Q: What is the target?

A: It is a metallo-beta-lactamase domain-containing protein from a Candidatus Bathyarchaeota archaeon, possibly just one domain of it. All structures and binding outcomes here come from computation, not measurement.

Q: The target's sequence is: MSIENVYPIQFNRVKVTLLKCNNKLILVDTGMNIDDADIILHYAKHSLNMPLEKYGEVCIITHSHRDHIGGLKRLKEKCGFKIASHIDEAEKIALDTGFTVDLKLKDREFLPGCGGIQIIHVPGHTAGNVCLYIQNEALLILGDTLFADEEGNLSPPPEHYSVNPEMSKKELKRLWELDFDKIIVSHGKDTLTGAKKKFQLMMERIK

The starting binder, a nanobody, is: EVQLVESGGGLVQAGGSLRLSCVASGIDISTANMAWYRQPPGNERDWVATIQKKKLYYADSVKGRFTVSRDNAKNTLYLQMNSLEPEDTATYYCWDMGNDIWGQGTLVTVSS

The two are predicted to dock like this:
């Protein structure tokens, strides 16, 4: 099963997502390296018939870890898209990539496209870590807010990858009120139906 | 053609209130996804509030003090601003997110 206009791209260790909205492309994260960036460019051009150079409007960075920003330089060499992130992540992205974040976003702020892409700030993994909530699709794009196993069972990221693991777990409550049924994770198996129940079970387990 | 016209700005003392209006034409305000932004002097635009479908979202800095509403008969979006602080001084804009159209803005100055 797939989600119309939502195109996850799986690399060896990380997944990024292209969103097709209003005849434009929105990219969520950039992979680990130049090879991942070139795969993203190839996918947009040949699988979607929408070269990212022409159709790429915004690249949303969920957080500044290498496997999420590693393709950014290669993509910006070829593409004119704006870079968006949570305001608390913007300085680290600029330091590590050399590119200024154009759209410094706050918790609950919306970007246009796909009927509205809402930024949900879930700090702890990094200071500016976000999920994206797309209400029209009942979809959360979690980045590293949660990992999934091969069966789609959710867990917090391994603690040594997080700046503040206790905060990241505490702040998951921000997702409880959202009406979602689908989850895309950067690491692990997506859940395309019944995701809210999987989230609730995980929250009970980590109390 | 979508047009948005803000009004209701002015000079107000700290602790005071203002209600801003955004009159829309070319769209139906009752179904539009709309936002309020503000631009403090010398700074970038800063998100204030959003109405998305039927739900209201507020930036933390204004939550509890500002309220968004709409009058569908007048095709108008409102921002009620209470307990104003000098930090609220800005030009306020409404934004039609679906069409990516901004109004011209209305200036709010909050004096201490």
């Amino acid at each position: 099963m797939s989600i119309e206009n939502v195109y996850p791209i799986q690399f060896n260790r990380v997944k990024v997502t292209l969103l097709k909205c209003n005849n434009k492309l929105i990219l969520v994260d950039t992979g680990m390296n130049i090879d991942d960036a070139d795969i993203i460019l190839h996918y947009a051009k040949h699988s979607l018939n929408m070269p990212l150079e022409k159709y790429g409007e915004v690249c949303i960075i969920t957080h500044s870890h290498r496997d999420h920003i590693g393709g950014l330089k290669r993509l910006k060499e070829k593409c004119g898209f704006k870079i968006a992130s949570h305001i608390d992540e913007a300085e680290k992205i600029a330091l590590d990539t050399g590119f200024t974040v154009d759209l410094k976003l706050k918790d609950r702020e919306f970007l246009p496209g796909c009927g509205g892409i809402q930024i949900i700030h879930v700090p702890g993994h990094t200071a500016g870590n976000v999920c994206l909530y797309i209400q029209n699709e009942a979809l959360l794009i979690l980045g590293d807010t949660l990992f999934a196993d091969e069966e789609g069972n959710l867990s917090p990221p391994p603690e040594h990858y997080s700046v503040n693991p206790e905060m990241s777990k505490k702040e998951l409550k921000r997702l409880w009120e959202l009406d979602f049924d689908k989850i895309i994770v950067s690491h692990g198996k997506d859940t395309l139906t019944g995701a809210k129940k999987k989230f609730q079970l995980m929250m009970e387990r980590i109390k | 053609e979508v047009q948005l016209v803000e009004s209701g700005g002015g000079l107000v003392q700290a602790g005071g209130s203002l209600r801003l209006s955004c009159v829309a034409s070319g769209i139906d305000i009752s179904t539009a996804n709309m936002a309020w932004y503000r631009q403090p002097p010398g700074n970038e635009r800063d998100w204030v509030a959003t109405i998305q479908k039927k739900k209201l979202y507020y930036a933390d800095s204004v939550k509890g003090r500002f309220t968004v509403s709409r009058d569908n008969a007048k095709n108008t979006l409102y921002l009620q601003m209470n307990s104003l602080e000098p930090e609220d001084t800005a030009t306020y804009y409404c934004w039609d997110m679906g069409n990516d159209i901004w109004g011209q803005g209305t200036l709010v100055t909050v004096s201490s």

Where do they meet?

A: The site covers the target's strand residues Arg108 to Leu111 and Gln118, loop residues including Lys106, Pro112 and Gly115, and helical Gln135 and Asn136. The nanobody approaches with its framework and its CDR2 and CDR3 loops. Numbering is sequential along each chain, without an antibody scheme.

Q: What happens with the binder's threonine 50 to glycine and methionine 97 to leucine together?

A: Predicted affinity falls sharply. Thr50 in CDR2 and Met97 in CDR3 both rest against the target's Phe110 in the starting design. The variant has no reliable pose, and this comparison cannot apportion the blame.

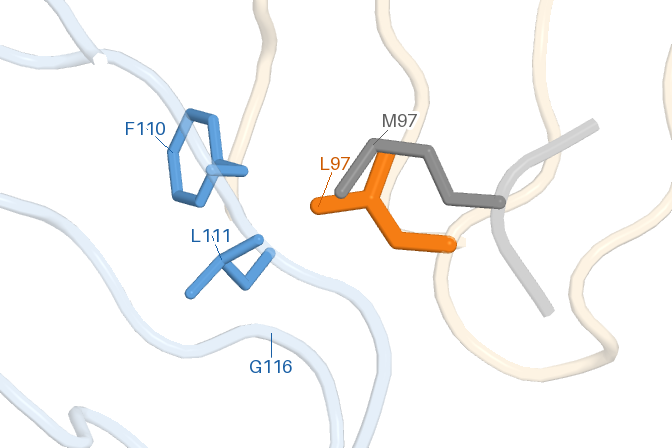
Methionine 97 to leucine near the target's Phe110, Leu111 and Gly116, with the old side chain gray, the new one orange and target residues blue. Only one of the repeated predictions is pictured each time, with dashes for its possible hydrogen bonds; the description keeps to bonds found in a majority of the models.

Q: And tyrosine 57 to aspartate, in CDR2?

A: It is predicted to bind far worse. Tyr57 lies against the target's Phe110 and Gln118, while the variant cannot be placed with confidence. A short, charged side chain is probably a poor substitute for a ring beside phenylalanine.

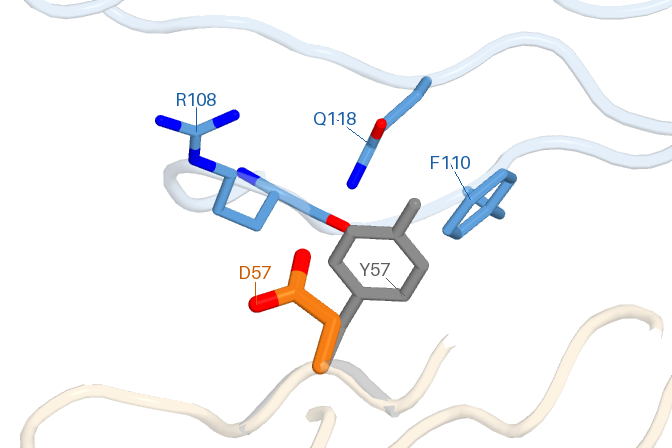
Tyrosine 57 to aspartate, overlaid on the earlier pose, with the target's Arg108, Phe110 and Gln118.

Q: What about threonine 50 to glycine alone?

A: Predicted binding is reduced. Without a side chain, position 50 only grazes the target's Phe110, which probably leaves a gap. The binder gains hydrogen bonds from Asn33 and Tyr37 to the target's backbone, but loses those from Gln52 to the target's Gly115 and from Lys53 to its Asn136.

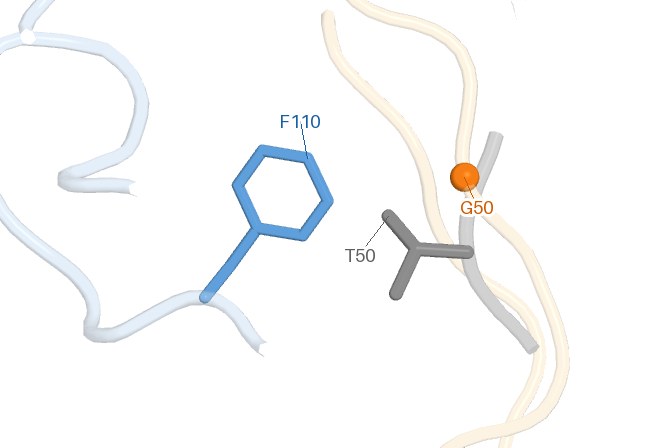
Threonine 50 to glycine beside the target's Phe110.

Q: What does glycine 98 to leucine do in CDR3?

A: Predicted affinity rises, and this becomes the best design so far. Neither residue makes a lasting contact with the target, so contacts do not explain the gain. Leucine may restrain the loop more than flexible glycine does.

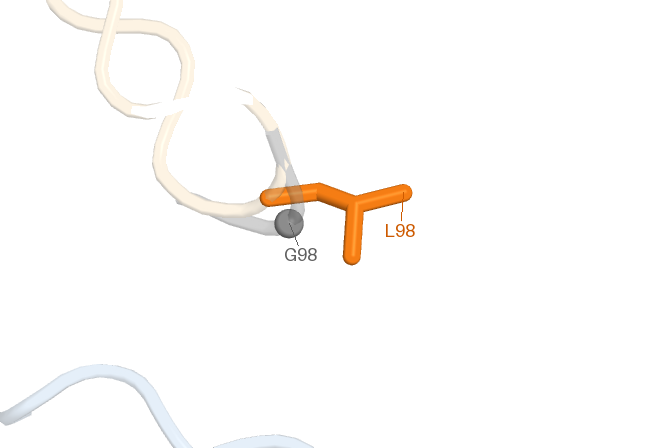
Glycine 98 to leucine, with no target residue near enough to draw.

Q: With Leu98 kept, how does tyrosine 57 to tryptophan fare?

A: It is far inferior by the score. Tyrosine's fit against the target's Phe110 and Gln118 gives way to an uncertain pose. Being aromatic is apparently not enough; the larger ring may not fit, or the hydroxyl may matter.

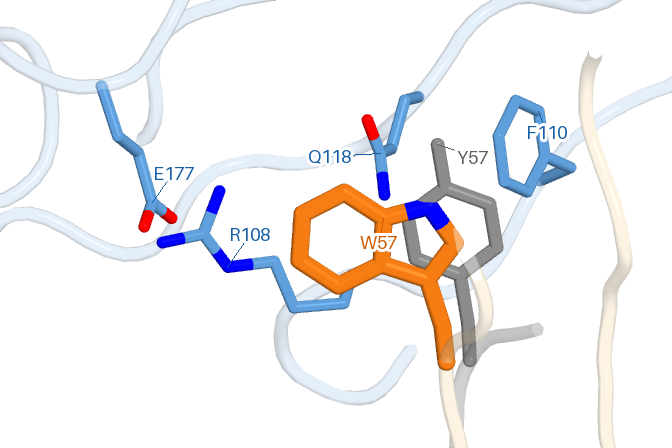
Tyrosine 57 to tryptophan among the target's Arg108, Phe110, Gln118 and Glu177.

Q: And asparagine 33 to aspartate, in CDR1?

A: Predicted binding is improved, so Asp33 joins the best design so far. Asn33 has no stable contact, and aspartate just brushes the target's Gly115. The binder's Asp100 now meets the target's Pro112, while its Gln52 and Lys53 lose their hydrogen bonds. That mixed exchange offers no clear explanation.

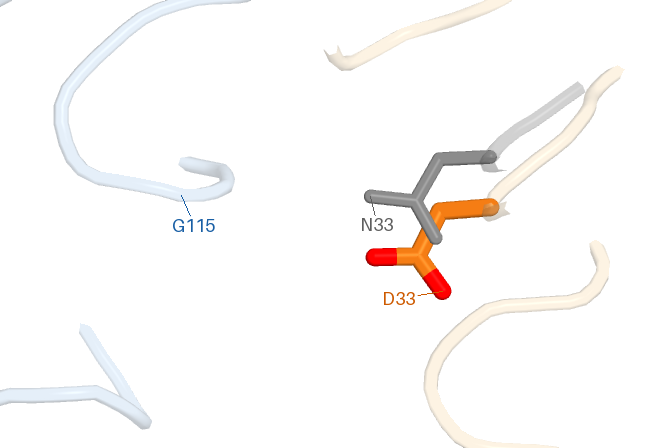
Asparagine 33 to aspartate near the target's Gly115.

Q: What about methionine 97 to valine with leucine 98 to isoleucine?

A: Predicted affinity is much lower, with no dependable pose. Met97 reaches the target's Phe110, which the shorter valine might not. Both new residues also branch near the backbone and could strain CDR3, so either may be responsible.

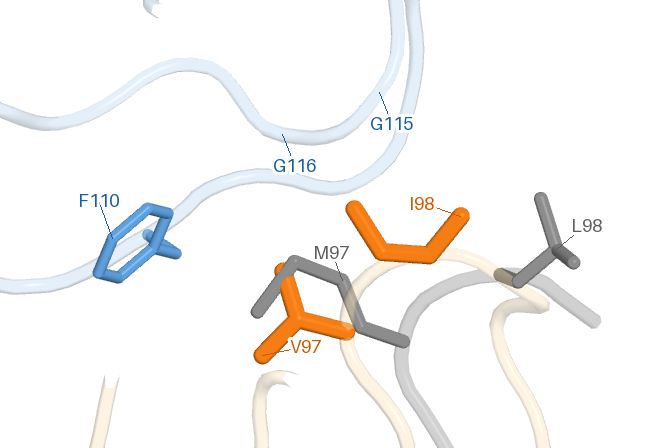
Methionine 97 to valine and leucine 98 to isoleucine, with the target's Phe110, Gly115 and Gly116.

Q: And glutamine 52 to tyrosine, in CDR2, with methionine 97 to leucine?

A: The variant is predicted to bind far better and becomes the best design so far. Like glutamine, Tyr52 touches the target's Phe110, but it also lies against Gln135 and hydrogen-bonds to the Gly115 backbone. Leu97 keeps methionine's contact with Phe110, and the binder's Lys53 regains its bond to the target's Asn136. Tyrosine's combination of ring and hydroxyl plausibly suits this partly polar patch, though the credit belongs to the pair.

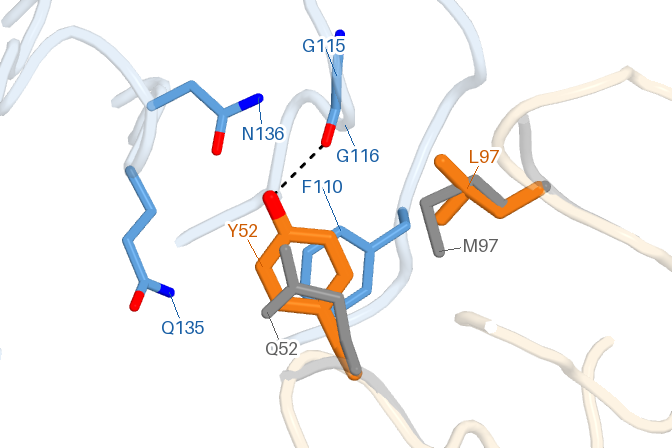
Glutamine 52 to tyrosine and methionine 97 to leucine, with the target's Phe110, Gly115, Gln135 and Asn136.

Q: From there, what does tyrosine 52 to arginine do?

A: Predicted affinity falls. Arginine keeps the contact with the target's Phe110 and the bond to Gly115, but hydrogen-bonds to Gln135 instead of packing against it. The binder's Lys53 also loses its packing there. The extra bond seemingly cannot replace a ring's snug fit.

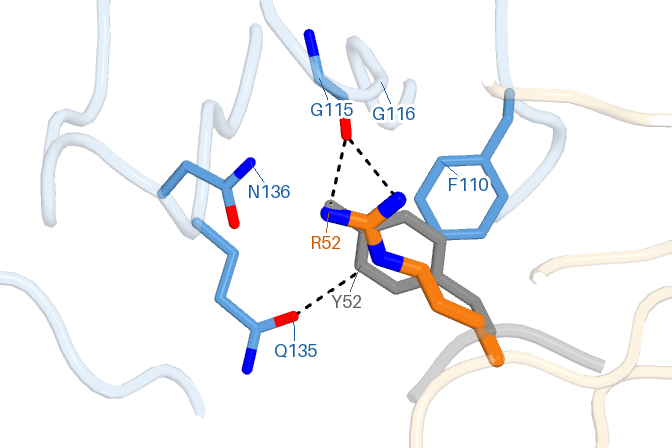
Tyrosine 52 to arginine, with the target's Phe110, Gly115, Gln135 and Asn136.

Q: How about threonine 50 to histidine with aspartate 100 to isoleucine?

A: Predicted binding is greatly reduced, and the pose is unresolved. Asp100 in CDR3 touches the target's Pro112 and sits near the like-charged Glu57, so isoleucine could relieve some repulsion. Histidine, however, may crowd the target's Phe110 where threonine fits. The two effects cannot be separated.

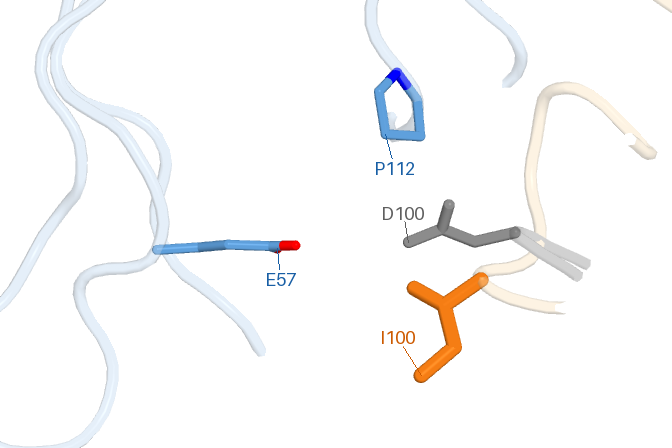
Aspartate 100 to isoleucine, overlaid on the earlier pose, with the target's Glu57 and Pro112.

Q: And leucine 97 to glycine?

A: It is far inferior by the score, with no convincing pose. Glycine removes the hydrocarbon that leucine sets against the target's Phe110, probably leaving the ring less covered and the loop looser.

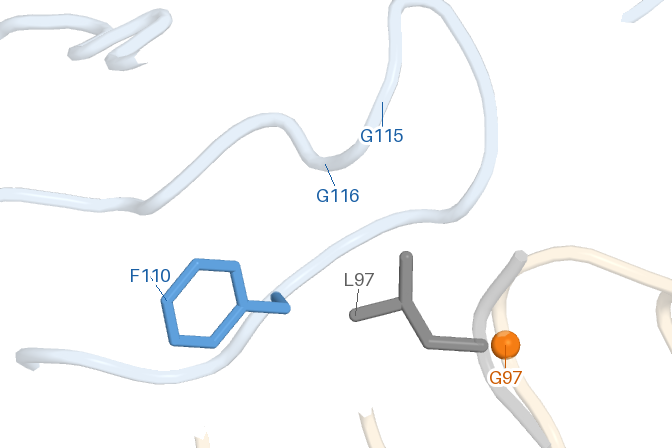
Leucine 97 to glycine, overlaid on the earlier pose, with the target's Phe110, Gly115 and Gly116.

Q: What happens with tyrosine 52 to lysine?

A: Predicted affinity drops steeply. Lysine still touches the target's Phe110 and bonds to the Gly115 backbone, but the Gln135 contact goes, as does the bond from the binder's Lys53 to the target's Asn136. A slender, flexible chain appears to support this patch less well than a ring.

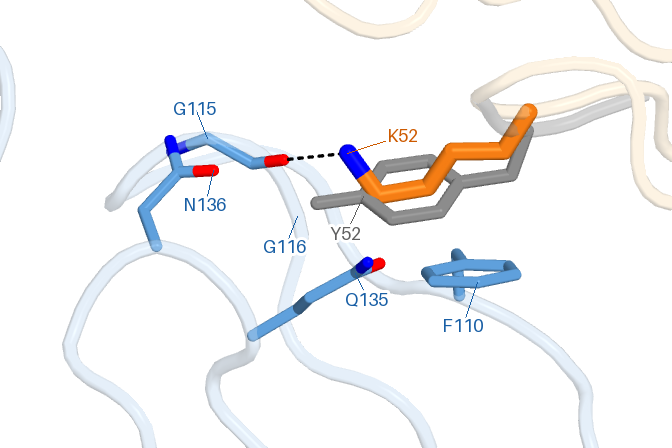
Tyrosine 52 to lysine, with the target's Phe110, Gly115, Gln135 and Asn136.

Q: And lysine 53 to serine, next door in CDR2?

A: It is predicted to bind much worse. Lys53 runs along the target's Gln135 and hydrogen-bonds to Asn136. Serine only skims Gln135 and, though polar, is presumably too short to make the bond.

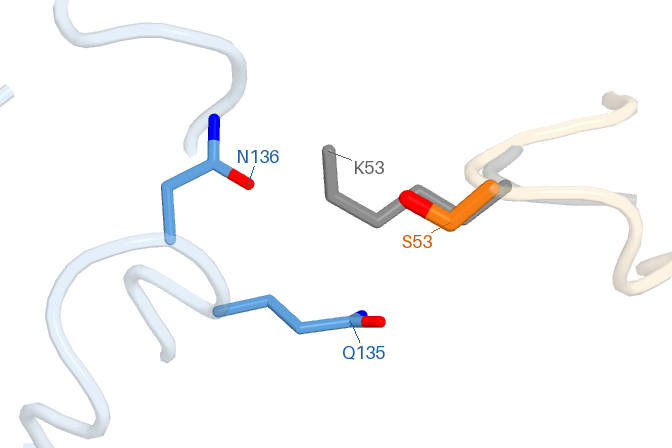
Lysine 53 to serine near the target's Gln135 and Asn136.

Q: What about lysine 53 to phenylalanine?

A: Predicted affinity is far lower, and no trustworthy pose emerges. Phenylalanine offers bulk but cannot donate lysine's hydrogen bond to the target's Asn136. Together with serine, this suggests the position needs both reach and a polar tip.

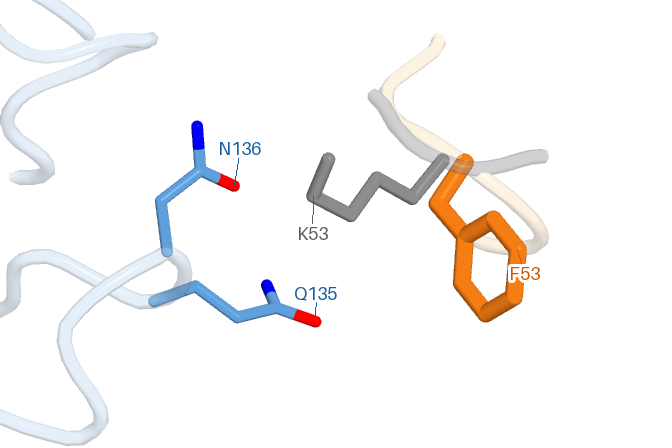
Lysine 53 to phenylalanine, overlaid on the earlier pose, with the target's Gln135 and Asn136.

Q: How does tyrosine 57 to arginine with tryptophan 95 to phenylalanine fare?

A: Predicted binding is severely reduced, leaving the pose in doubt. Tyr57 by now touches the target's Arg108 as well as Phe110 and Gln118, so arginine could face a like charge. Trp95 in CDR3 rests on the target's Pro112, which a smaller ring may cover less well. Either substitution could be the cause.

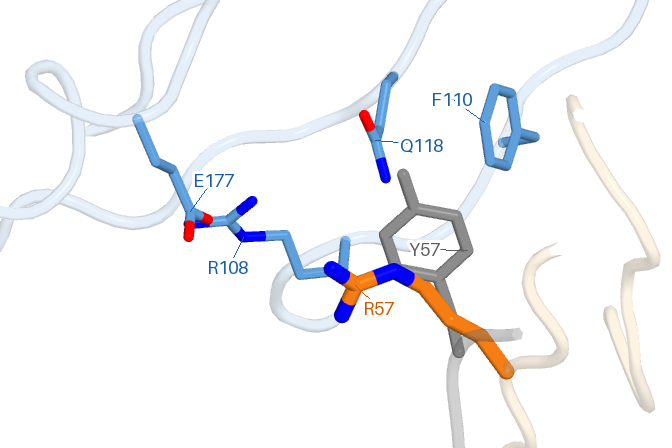
Tyrosine 57 to arginine among the target's Arg108, Phe110, Gln118 and Glu177.

Q: And leucine 97 to arginine?

A: Predicted affinity falls a long way, and the binder has no settled placement. A long, charged side chain replaces leucine against the target's Phe110, where burying a charge is probably costly.

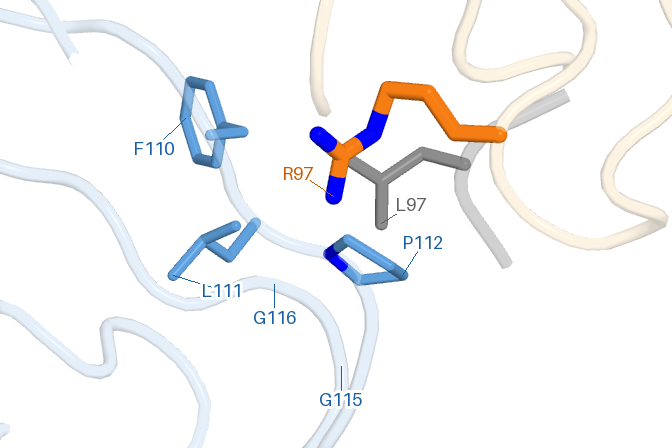
Leucine 97 to arginine, with the target's Phe110, Leu111, Pro112, Gly115 and Gly116.

Q: What about tyrosine 52 to glutamate with leucine 97 to methionine?

A: The variant is far inferior by the score. Glu52 still touches the target's Phe110 and Gln135 but loses the Gly115 bond, while Met97 touches Phe110 and Gly115. The pose shifts: the binder's Tyr37 leaves the target's Glu109 for the Phe110 backbone and Pro112, and its Glu44 swaps a salt bridge with Lys104 for one with Lys82. Glutamate's lack of a side-chain donor may contribute, but its effect is not isolated.

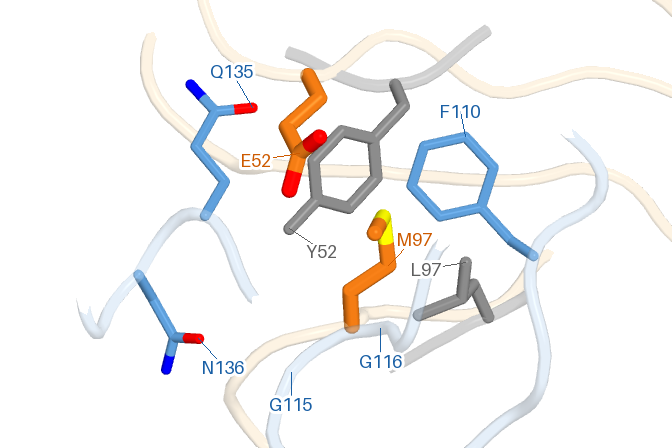
Tyrosine 52 to glutamate and leucine 97 to methionine, with the target's Phe110, Gly115, Gln135 and Asn136.

Q: And tyrosine 57 to glutamine?

A: It is predicted to bind worse. Glutamine keeps contact with the target's Arg108 and hydrogen-bonds to Gln118, but leaves Phe110. The binder's Trp95 now touches Phe110, and its Asp60 forms a salt bridge with Arg108, though its Lys63 brings a like charge close. These gains apparently do not make up for tyrosine's ring.

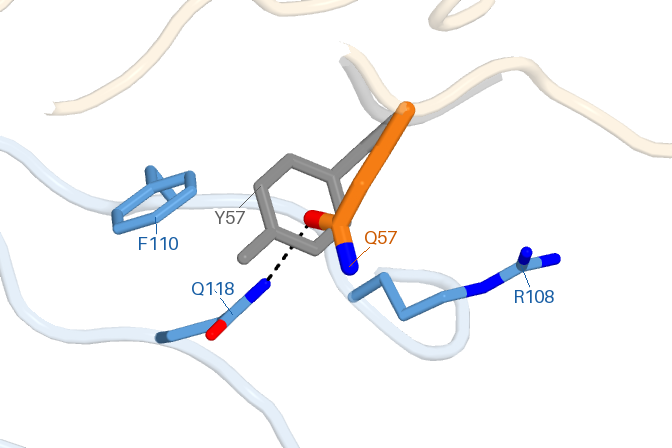
Tyrosine 57 to glutamine, with the target's Arg108, Phe110 and Gln118.

Q: Which design comes out best overall?

A: The one combining asparagine 33 to aspartate, glutamine 52 to tyrosine, methionine 97 to leucine and glycine 98 to leucine. Its predicted affinity is far higher than the starting design's, and its interface is modelled with confidence.

Its sequence is: EVQLVESGGGLVQAGGSLRLSCVASGIDISTADMAWYRQPPGNERDWVATIYKKKLYYADSVKGRFTVSRDNAKNTLYLQMNSLEPEDTATYYCWDLLNDIWGQGTLVTVSS

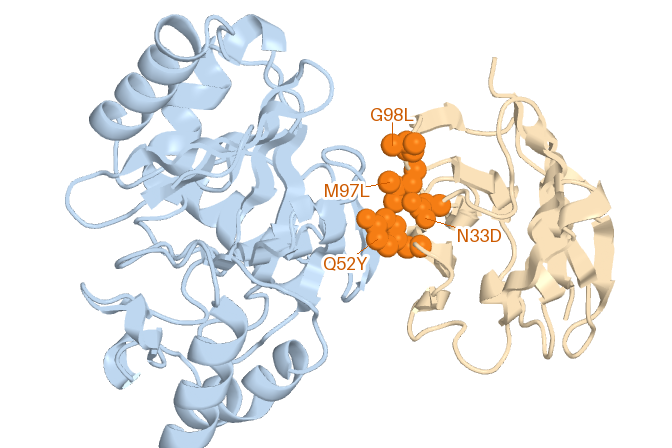
The final complex, with the target pale blue, the binder pale orange and side chains that differ from the start as orange spheres.

Q: What does this target want from a binder?

A: The predictions favor surrounding the target's Phe110 with uncharged side chains of fitting size: the binder's Thr50, Tyr52, Tyr57 and Leu97. Tyr52 also bonds to the target's Gly115 backbone, and position 53 appears to need a long donor such as lysine to reach Asn136. Asp33 and Leu98 are favored for reasons the contacts leave unclear.

The binder's Trp95 and Asp100 cover the target's Pro112. In the framework, Tyr37 and Trp47 meet the target's Glu109, while Glu44 and Asp46 pair with its Lys104 and Lys106, though none of these is varied alone.

The predictions disfavor glycine at binder positions 50 and 97, charge at 52, 57 and 97, tryptophan or glutamine at 57, and a short or nonpolar residue at 53. New hydrogen bonds seem a poor trade for lost packing around the target's Phe110.